The target is the antirestriction protein ArdA from Paenibacillus flagellatus.

Target sequence: MVEIKVYISNLAKYNDGELVGDWITLPTDSEILESFIEKILGEDDEYAIHDYEAFFSIYEFDNPYKLNELLQQLKSYDSRLIQSLFYNLSSLEDVLRVLGSGEYSCYYDMESMQDVGL

Starting minibinder: QIAFSLFSSELVLRILEFLSDPEQDPYRNARPIARFLAHRIRKVREDGDDDEDEEEVEEEIEEMLEQLRDALAPLDPDIANYFITQLTSFLLNN

Predicted starting complex, target first:
């Protein structure tokens, strides 16, 4: 199962000189993520991702709801398979496409041939 | 004392609180806080005098970091050093 962590910051407070934010682990229930972001924002309306722990790059203005949706669809798959496919495809959307089609056996075969050492 | 004029005693106490929280990973908290402080430091410098050369800026940053390290003495030295390293990286890389 693949899990990542992101730090969500309230940008209005940040630009006002106050650090308001926290870490959340994804994937999580959509209602939990929504409540988490609402709590950080209060009456403000802009947030950003200011740090992360993930096997892929996450940028400041990436959409955490989209990330959560993608990771929810990935959570039933083996994390080694996901990361192996990501190494070759460099896109979570493409990883999902390949997993849904069943084409991933070709990637396993190529990696296993190198392990044989001949 | 330039570091203390940029860092209120209230802000330093909040940093110590966040990095000392036993229910949180202090290494995980160190980076968001360091990013935030680098942002504040750049903001103050952008509002200041623009006639300083690059070498003078680097010397001021080093003096500020040394005074900040002294203020963070209550922290585990490994956590304090990690925090200062992250802050320095954010300051130099924009």
């Amino acid at each position: 199962m693949v899990e990542i962590k992101v730090y969500i910051s309230n940008l209005a407070k940040y630009n006002d000189g106050e650090l308001v934010g926290d870490w959340i682990t994804l994937p999580t229930d959509s209602e939990i993520l929504e409540s988490f972001i609402e709590k950080i924002l209060g009456e403000d309306d802009e947030y950003a991702i200011h740090d992360y722990e993930a096997f892929f790059s996450i940028y400041e203005f990436d959409n955490p709801y989209k990330l959560n949706e993608l990771l929810q669809q990935l959570k039933s798959y083996d994390s080694r398979l996901i990361q192996s496919l990501f190494y070759n495809l460099s896109s979570l959307e493409d990883v999902l496409r390949v997993l849904g089609s069943g084409e991933y056996s070709c990637y396993y075969d190529m990696e296993s041939m190198q392990d044989v050492g001949l | 004392q330039i570091a203390f004029s940029l860092f209120s005693s209230e802000l330093v106490l909040r940093i110590l609180e966040f990095l000392s929280d036993p229910e949180q990973d202090p290494y995980r908290n160190a980076r968001p806080i360091a990013r935030f402080l680098a942002h504040r430091i750049r903001k103050v410098r952008e509002d200041g005098d623009d006639d300083e050369d690059e070498e003078e800026v680097e010397e001021e940053i080093e003096e500020m970091l040394e005074q900040l390290r002294d203020a963070l003495a209550p922290l585990d030295p490994d956590i304090a050093n990690y925090f200062i390293t992250q802050l320095t990286s954010f300051l130099l890389n924009n």

Every structure and outcome here is a model's prediction, untested in the lab.

The first variant is I33V+R40Q+T88L. The binder's Ile33 rests on target Leu19, Arg40 grazes target Gly17, and Thr88 makes no lasting contact. With these changes, predicted binding comes out about equal to the start, which remains the parent sequence. Val33 still reaches Leu19, and Gln40 hydrogen-bonds to the backbone of target Tyr14, for no net gain.

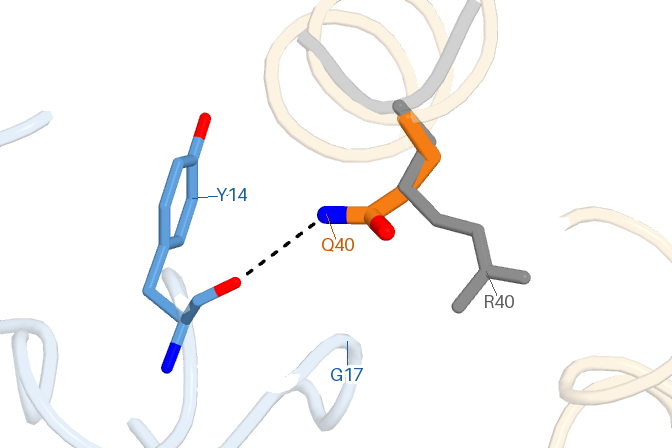
R40Q near target Tyr14 and Gly17, with the old side chain gray, the new one orange and target residues blue. Each close-up shows one of several predicted models, with close polar atoms joined by dashes; the description keeps to bonds found in a majority of the models.

N29Q+R40Q+D47E repeats the change at 40 and also replaces Asn29, which brushes target Trp23, and Asp47, which is off the interface. The predicted result is an improvement, and this becomes the parent sequence. Gln40 bonds to the Tyr14 backbone and lies against Gly17, while binder Arg28 gains a backbone hydrogen bond with Trp23. These bonds may help, but R40Q also appeared in the neutral first variant, so it cannot take sole credit.

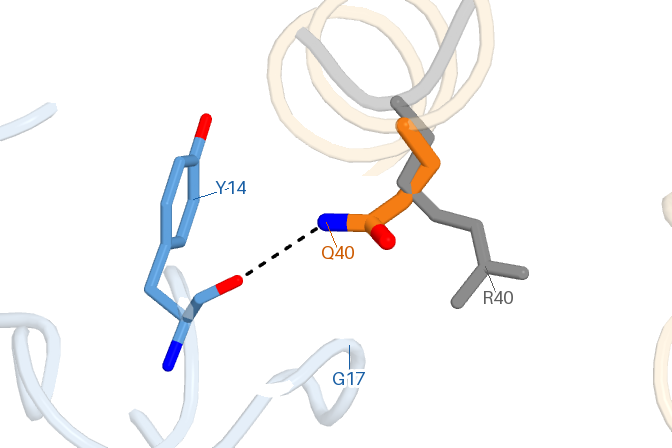
R40Q beside target Tyr14 and Gly17.

Next comes R28Y+Q29D+R35A+K43Y. Arg28 and Arg35 form salt bridges with target Glu53 and Glu60, respectively, Gln29 skims Trp23, and Lys43 bonds to the backbone of target Asn15. This variant is predicted to be a far worse binder than the parent sequence. Tyr28 keeps the packing at its position, but both salt bridges and the Asn15 bond disappear. Removing three positive charges and adding a negative one probably suits this acidic surface poorly.

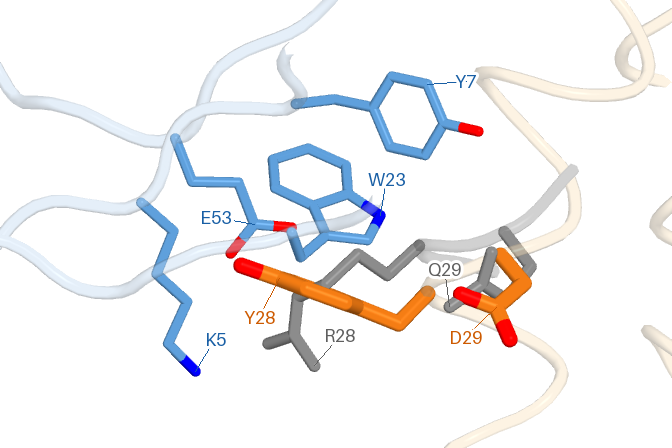
R28Y and Q29D with target Lys5, Tyr7, Trp23 and Glu53.

In R14N+P32I+F36Y, the outgoing Arg14 just reaches Leu19, Pro32 sits on target Tyr7 and Trp23, and Phe36 covers target Tyr14, Gly17, Glu18 and Leu19. Computed binding comes out far weaker. Ile32 touches more residues than proline did, while Tyr36 bonds to the Gly17 backbone but loses Glu18 and a backbone bond to Tyr14. Arg28 also loses its bond to Trp23, suggesting that the bulkier side chains shift the helix.

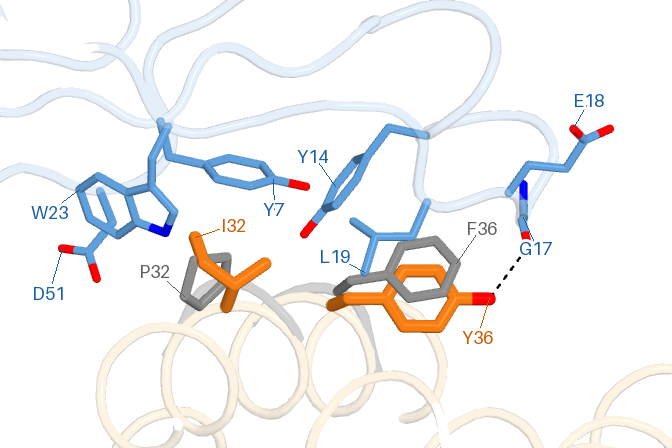
F36Y and P32I among target Tyr7, Tyr14, Gly17, Leu19 and Trp23.

F18M+L75I+S89N replaces three residues with no stable hold on the target. In the model it is an improvement, and all three changes carry forward. Met18 settles against Leu19, perhaps because its flexible chain fits where a rigid ring does not. It is the likeliest contributor, since Ile75 and Asn89 stay off the interface, though it is not tested alone.

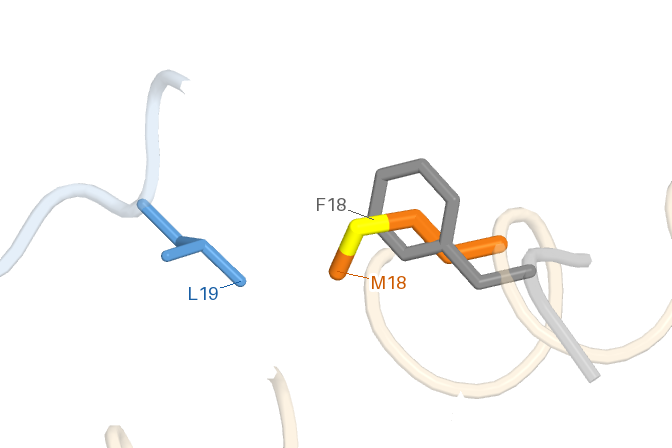
F18M next to target Leu19.

M18F+Q40R+N89S restores three original residues, replacing Met18 on Leu19, Gln40 at the Tyr14 backbone and the noncontacting Asn89. The variant is expected to be a worse binder than the parent sequence. Phe18 lets go of Leu19, Arg40 leans on Gly17 without bonding to Tyr14, and binder Pro32 slips off target Asp51. This supports a role for Met18, Gln40 or both.

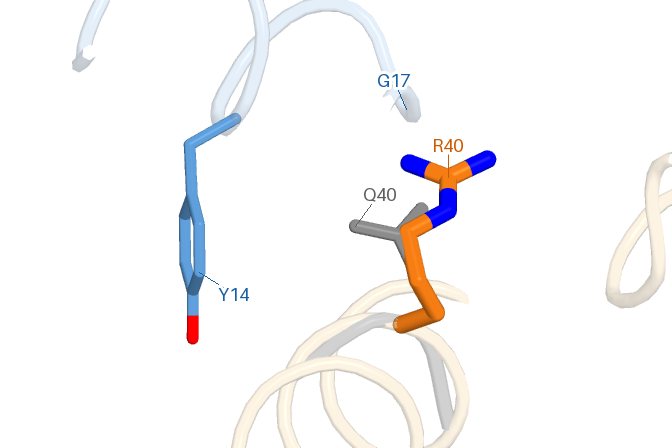
Q40R alongside target Tyr14 and Gly17.

R28K+Q40V+K43M alters the binder's partners for Glu53 and the backbones of Tyr14 and Asn15. With these changes, modelled binding comes out about equal, and the parent sequence stays. Lys28 holds on to Trp23 without the salt bridge, and Val40 and Met43 give up both hydrogen bonds. Those three polar links appear dispensable here.

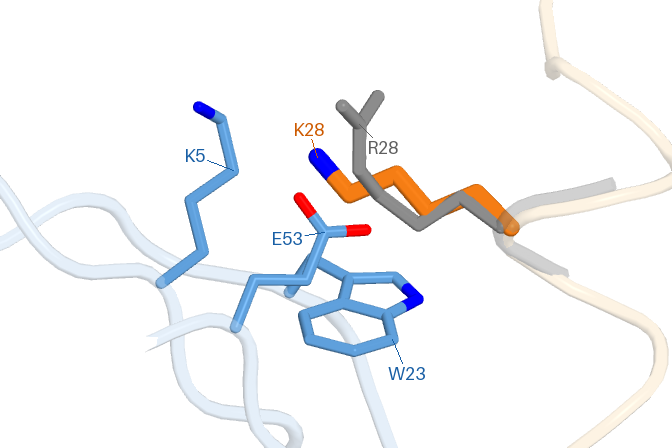
R28K with target Lys5, Trp23 and Glu53.

R28K+R31A+K43I again changes the partners of Glu53 and Asn15, now together with Arg31, which forms a salt bridge with Asp51. The prediction is a large setback. Lys28 keeps Trp23, Ile43 loses contact, and Ala31 hardly reaches Asp51. Since the previous variant tolerates R28K and the loss of Lys43, the missing Arg31 bridge is the likeliest cause.

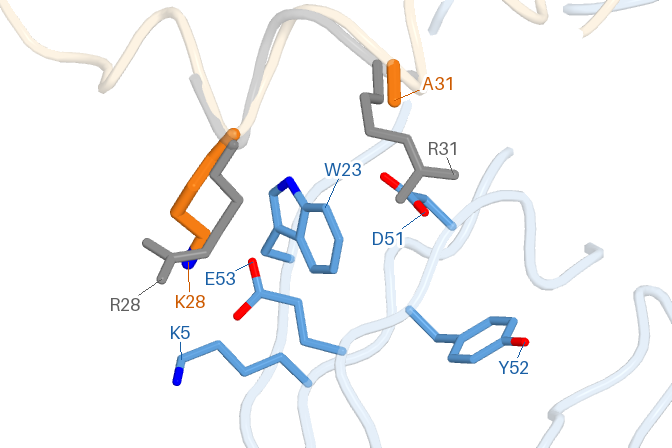
R28K and R31A near target Trp23, Asp51 and Glu53.

In M18F+P32I+R35V, Met18 starts on Leu19 and Pro32 on Tyr7, Trp23 and Asp51, while Arg35 engages target Tyr14, His50 and Glu60. This is computed to be a much worse binder than the parent sequence. Phe18 does reach Leu19 this time, but Ile32 trades Trp23 and Asp51 for His50, and Val35 only grazes Tyr14. The lost Glu60 bridge and a poorer fit at 32 could each be responsible.

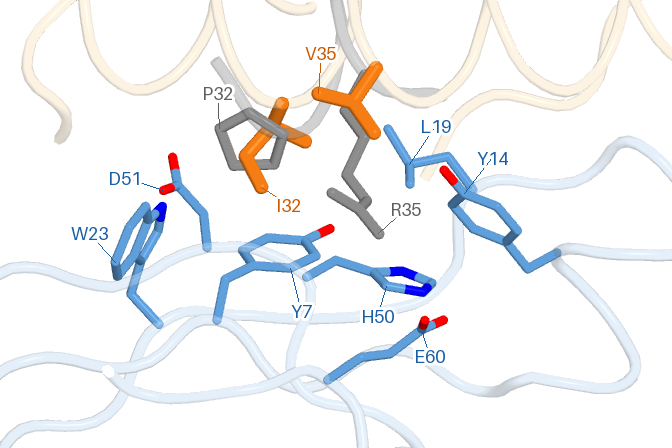
P32I and R35V among target Tyr7, Tyr14, Trp23, His50, Asp51 and Glu60.

L11F+S20T+D50E+E60I changes four binder residues, none in steady contact with the target. With this set, predicted binding comes out stronger, giving a new parent sequence. Phe11 lightly touches Gly17, the other three remain out of contact, and binder Gln29 gains a hydrogen bond to Trp23. These small additions may contribute, but they do not reveal which change matters.

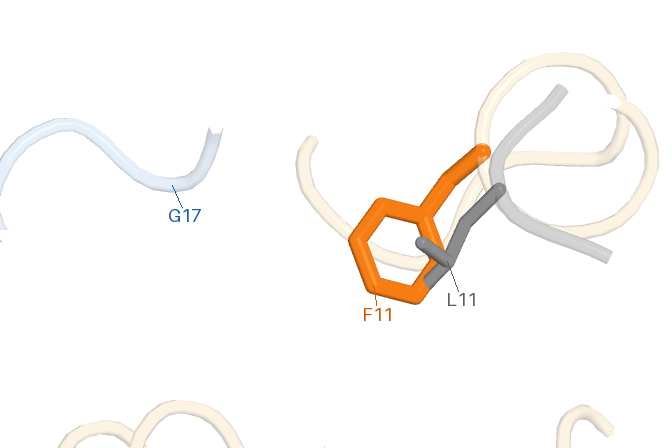
L11F beside target Gly17.

F11L+R28K+R35A+F36W replaces Phe11 near Gly17, the arginines paired with Glu53 and Glu60, and Phe36 on the patch around Tyr14 and Leu19. The modelled outcome is a major setback. Trp36 preserves the contacts of phenylalanine, but Leu11 loses touch, both salt bridges vanish, and Ala35 leaves His50. As R28K is tolerated in an earlier variant, suspicion falls on R35A, although the larger ring may also carry a cost.

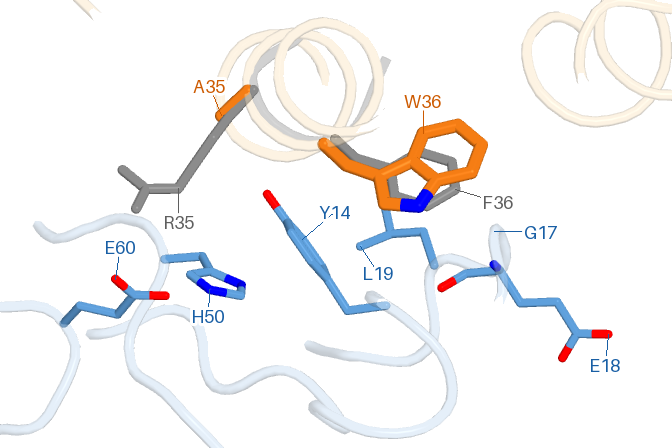
F36W and R35A with target Tyr14, Leu19, His50 and Glu60.

F4A+S5A+I33V trims the noncontacting Phe4 and Ser5, along with Ile33 on Leu19. The variant is predicted to be about as good a binder as the parent sequence, which is retained. Val33 again meets Leu19, so a slightly smaller hydrophobic side chain seems sufficient.

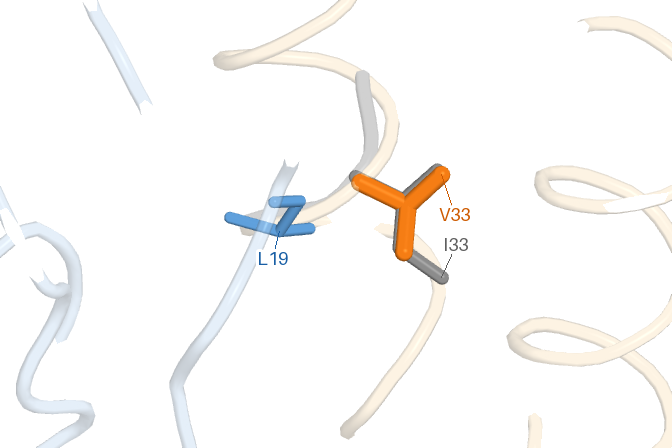
I33V against target Leu19.

F4A+Q67R+T88L involves only residues without a regular partner on the target. Computed binding comes out about level, leaving the parent sequence in place. The replacements find no partners either, which probably explains the indifference.

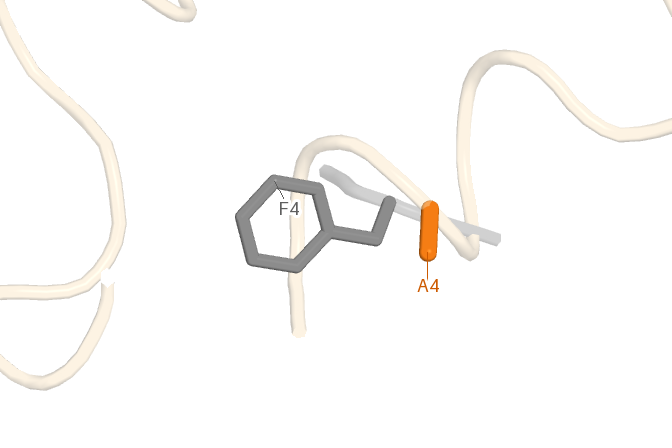
F4A, with no target residue close enough to draw.

In F11N+R28N+P32W, the old residues are Phe11 by Gly17, Arg28 on target Lys5, Trp23 and Glu53, and Pro32 on Tyr7, Trp23 and Asp51. The prediction is a severe setback. The model cannot place this binder reliably, so there are no new contacts to interpret. Tryptophan may simply be too large for the space proline occupies.

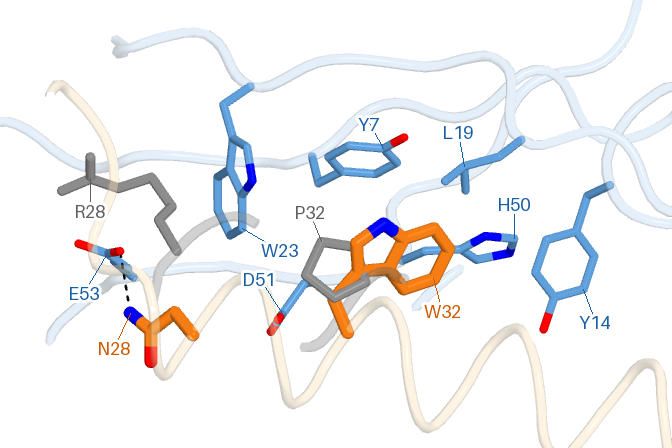
P32W and R28N with target Tyr7, Trp23, Asp51 and Glu53.

F11Q+R28M+F36M revisits Phe11 by Gly17 and Arg28 at Glu53, plus Phe36 across Tyr14 and the neighboring target loop. This variant is modelled as a far worse binder than the parent sequence. Gln11 bonds to the Gly17 backbone, but Met28 keeps only Trp23, and Met36 loses Glu18 and the backbone bond to Tyr14. Pro32 also leaves Trp23 and Asp51, so the ring at 36 may help seat the whole helix.

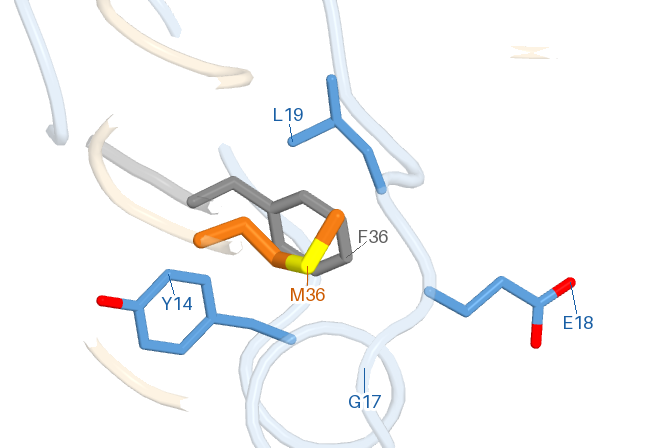
F36M over target Tyr14, Gly17, Glu18 and Leu19.

M18V+R28W+Q29L+H39I replaces Met18 on Leu19, Arg28 at Glu53, Gln29 bonded to Trp23, and His39 on Tyr14. With these changes, expected binding comes out much weaker. Trp28 and Ile39 maintain their packing, and binder Arg31 picks up the bridge to Glu53. However, Val18 and Leu29 lose contact, and Arg35 drops its backbone bond to Tyr14. Those losses plausibly add up.

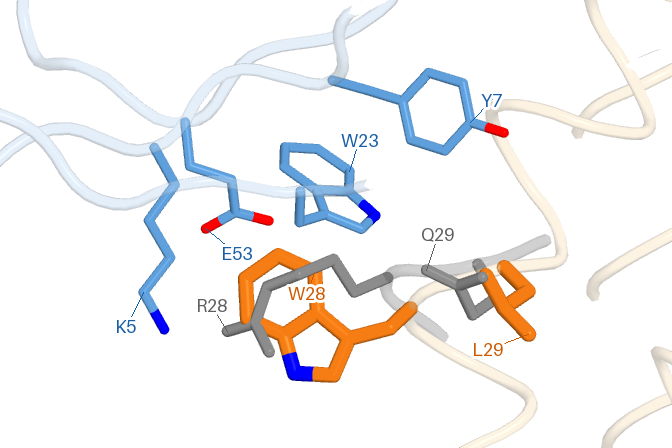
R28W and Q29L near target Lys5, Tyr7, Trp23 and Glu53.

In R14K+M18L+Q24H, Met18 begins on Leu19, while Arg14 and Gln24 brush target Glu18 and Asp22, respectively. The predicted effect is neutral, and the changes are not kept. Leu18 preserves the Leu19 contact, suggesting it can stand in for methionine. Lys14 loses touch and His24 hydrogen-bonds to Asp22, with no overall benefit.

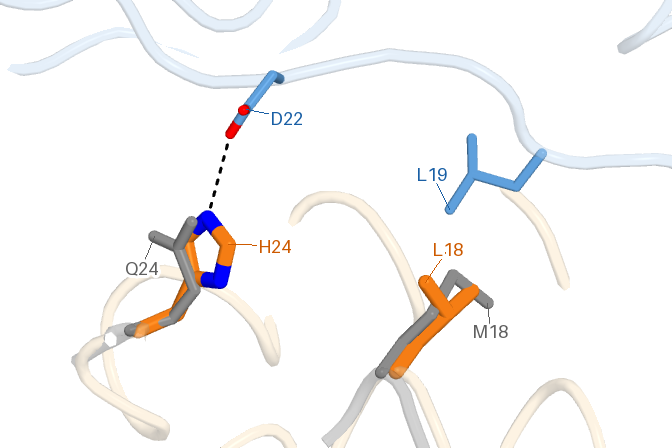
M18L and Q24H with target Leu19 and Asp22.

The best design combines N29Q+R40Q+D47E, F18M+L75I+S89N and L11F+S20T+D50E+E60I. Its interface is modelled with confidence, and it is predicted to bind far better than the start.

Final sequence: QIAFSLFSSEFVLRILEMLTDPEQDPYRQARPIARFLAHQIRKVREEGDEDEDEEEVEEIIEEMLEQLRDALAPIDPDIANYFITQLTNFLLNN

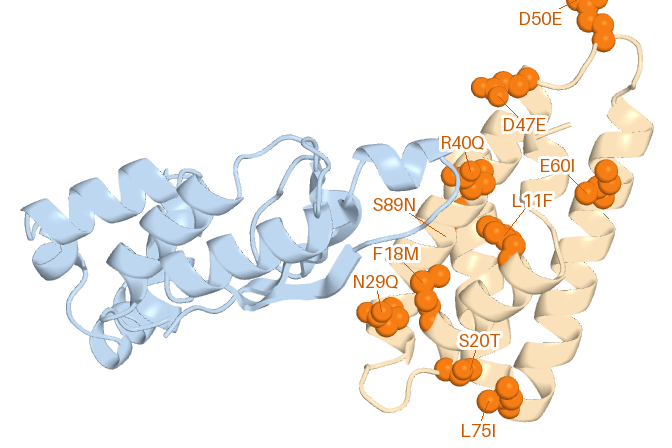
The final complex, with the target pale blue, the binder pale orange and side chains that differ from the start as orange spheres.

Against ArdA, the predictions favor a helix that combines positive charge with close hydrophobic packing. Binder Arg31 and Arg35 pair with target Asp51 and Glu60, compact Pro32 fits against target Tyr7 and Trp23, and Phe36 spans target Tyr14 and the Gly17 to Leu19 loop. Every variant that changes one of these four fares far worse, though always alongside other changes.

Around that core, the predictions favor methionine or leucine at binder position 18 and isoleucine or valine at 33 to cover target Leu19. Gln29 can add a hydrogen bond to target Trp23. Position 28 tolerates lysine as well as arginine, and the hydrogen bonds from 40 and 43 appear optional. The changes to avoid are small uncharged residues at 31 or 35, extra bulk at 32, substitutes for Phe36 and, possibly, loss of the positive charge at 28.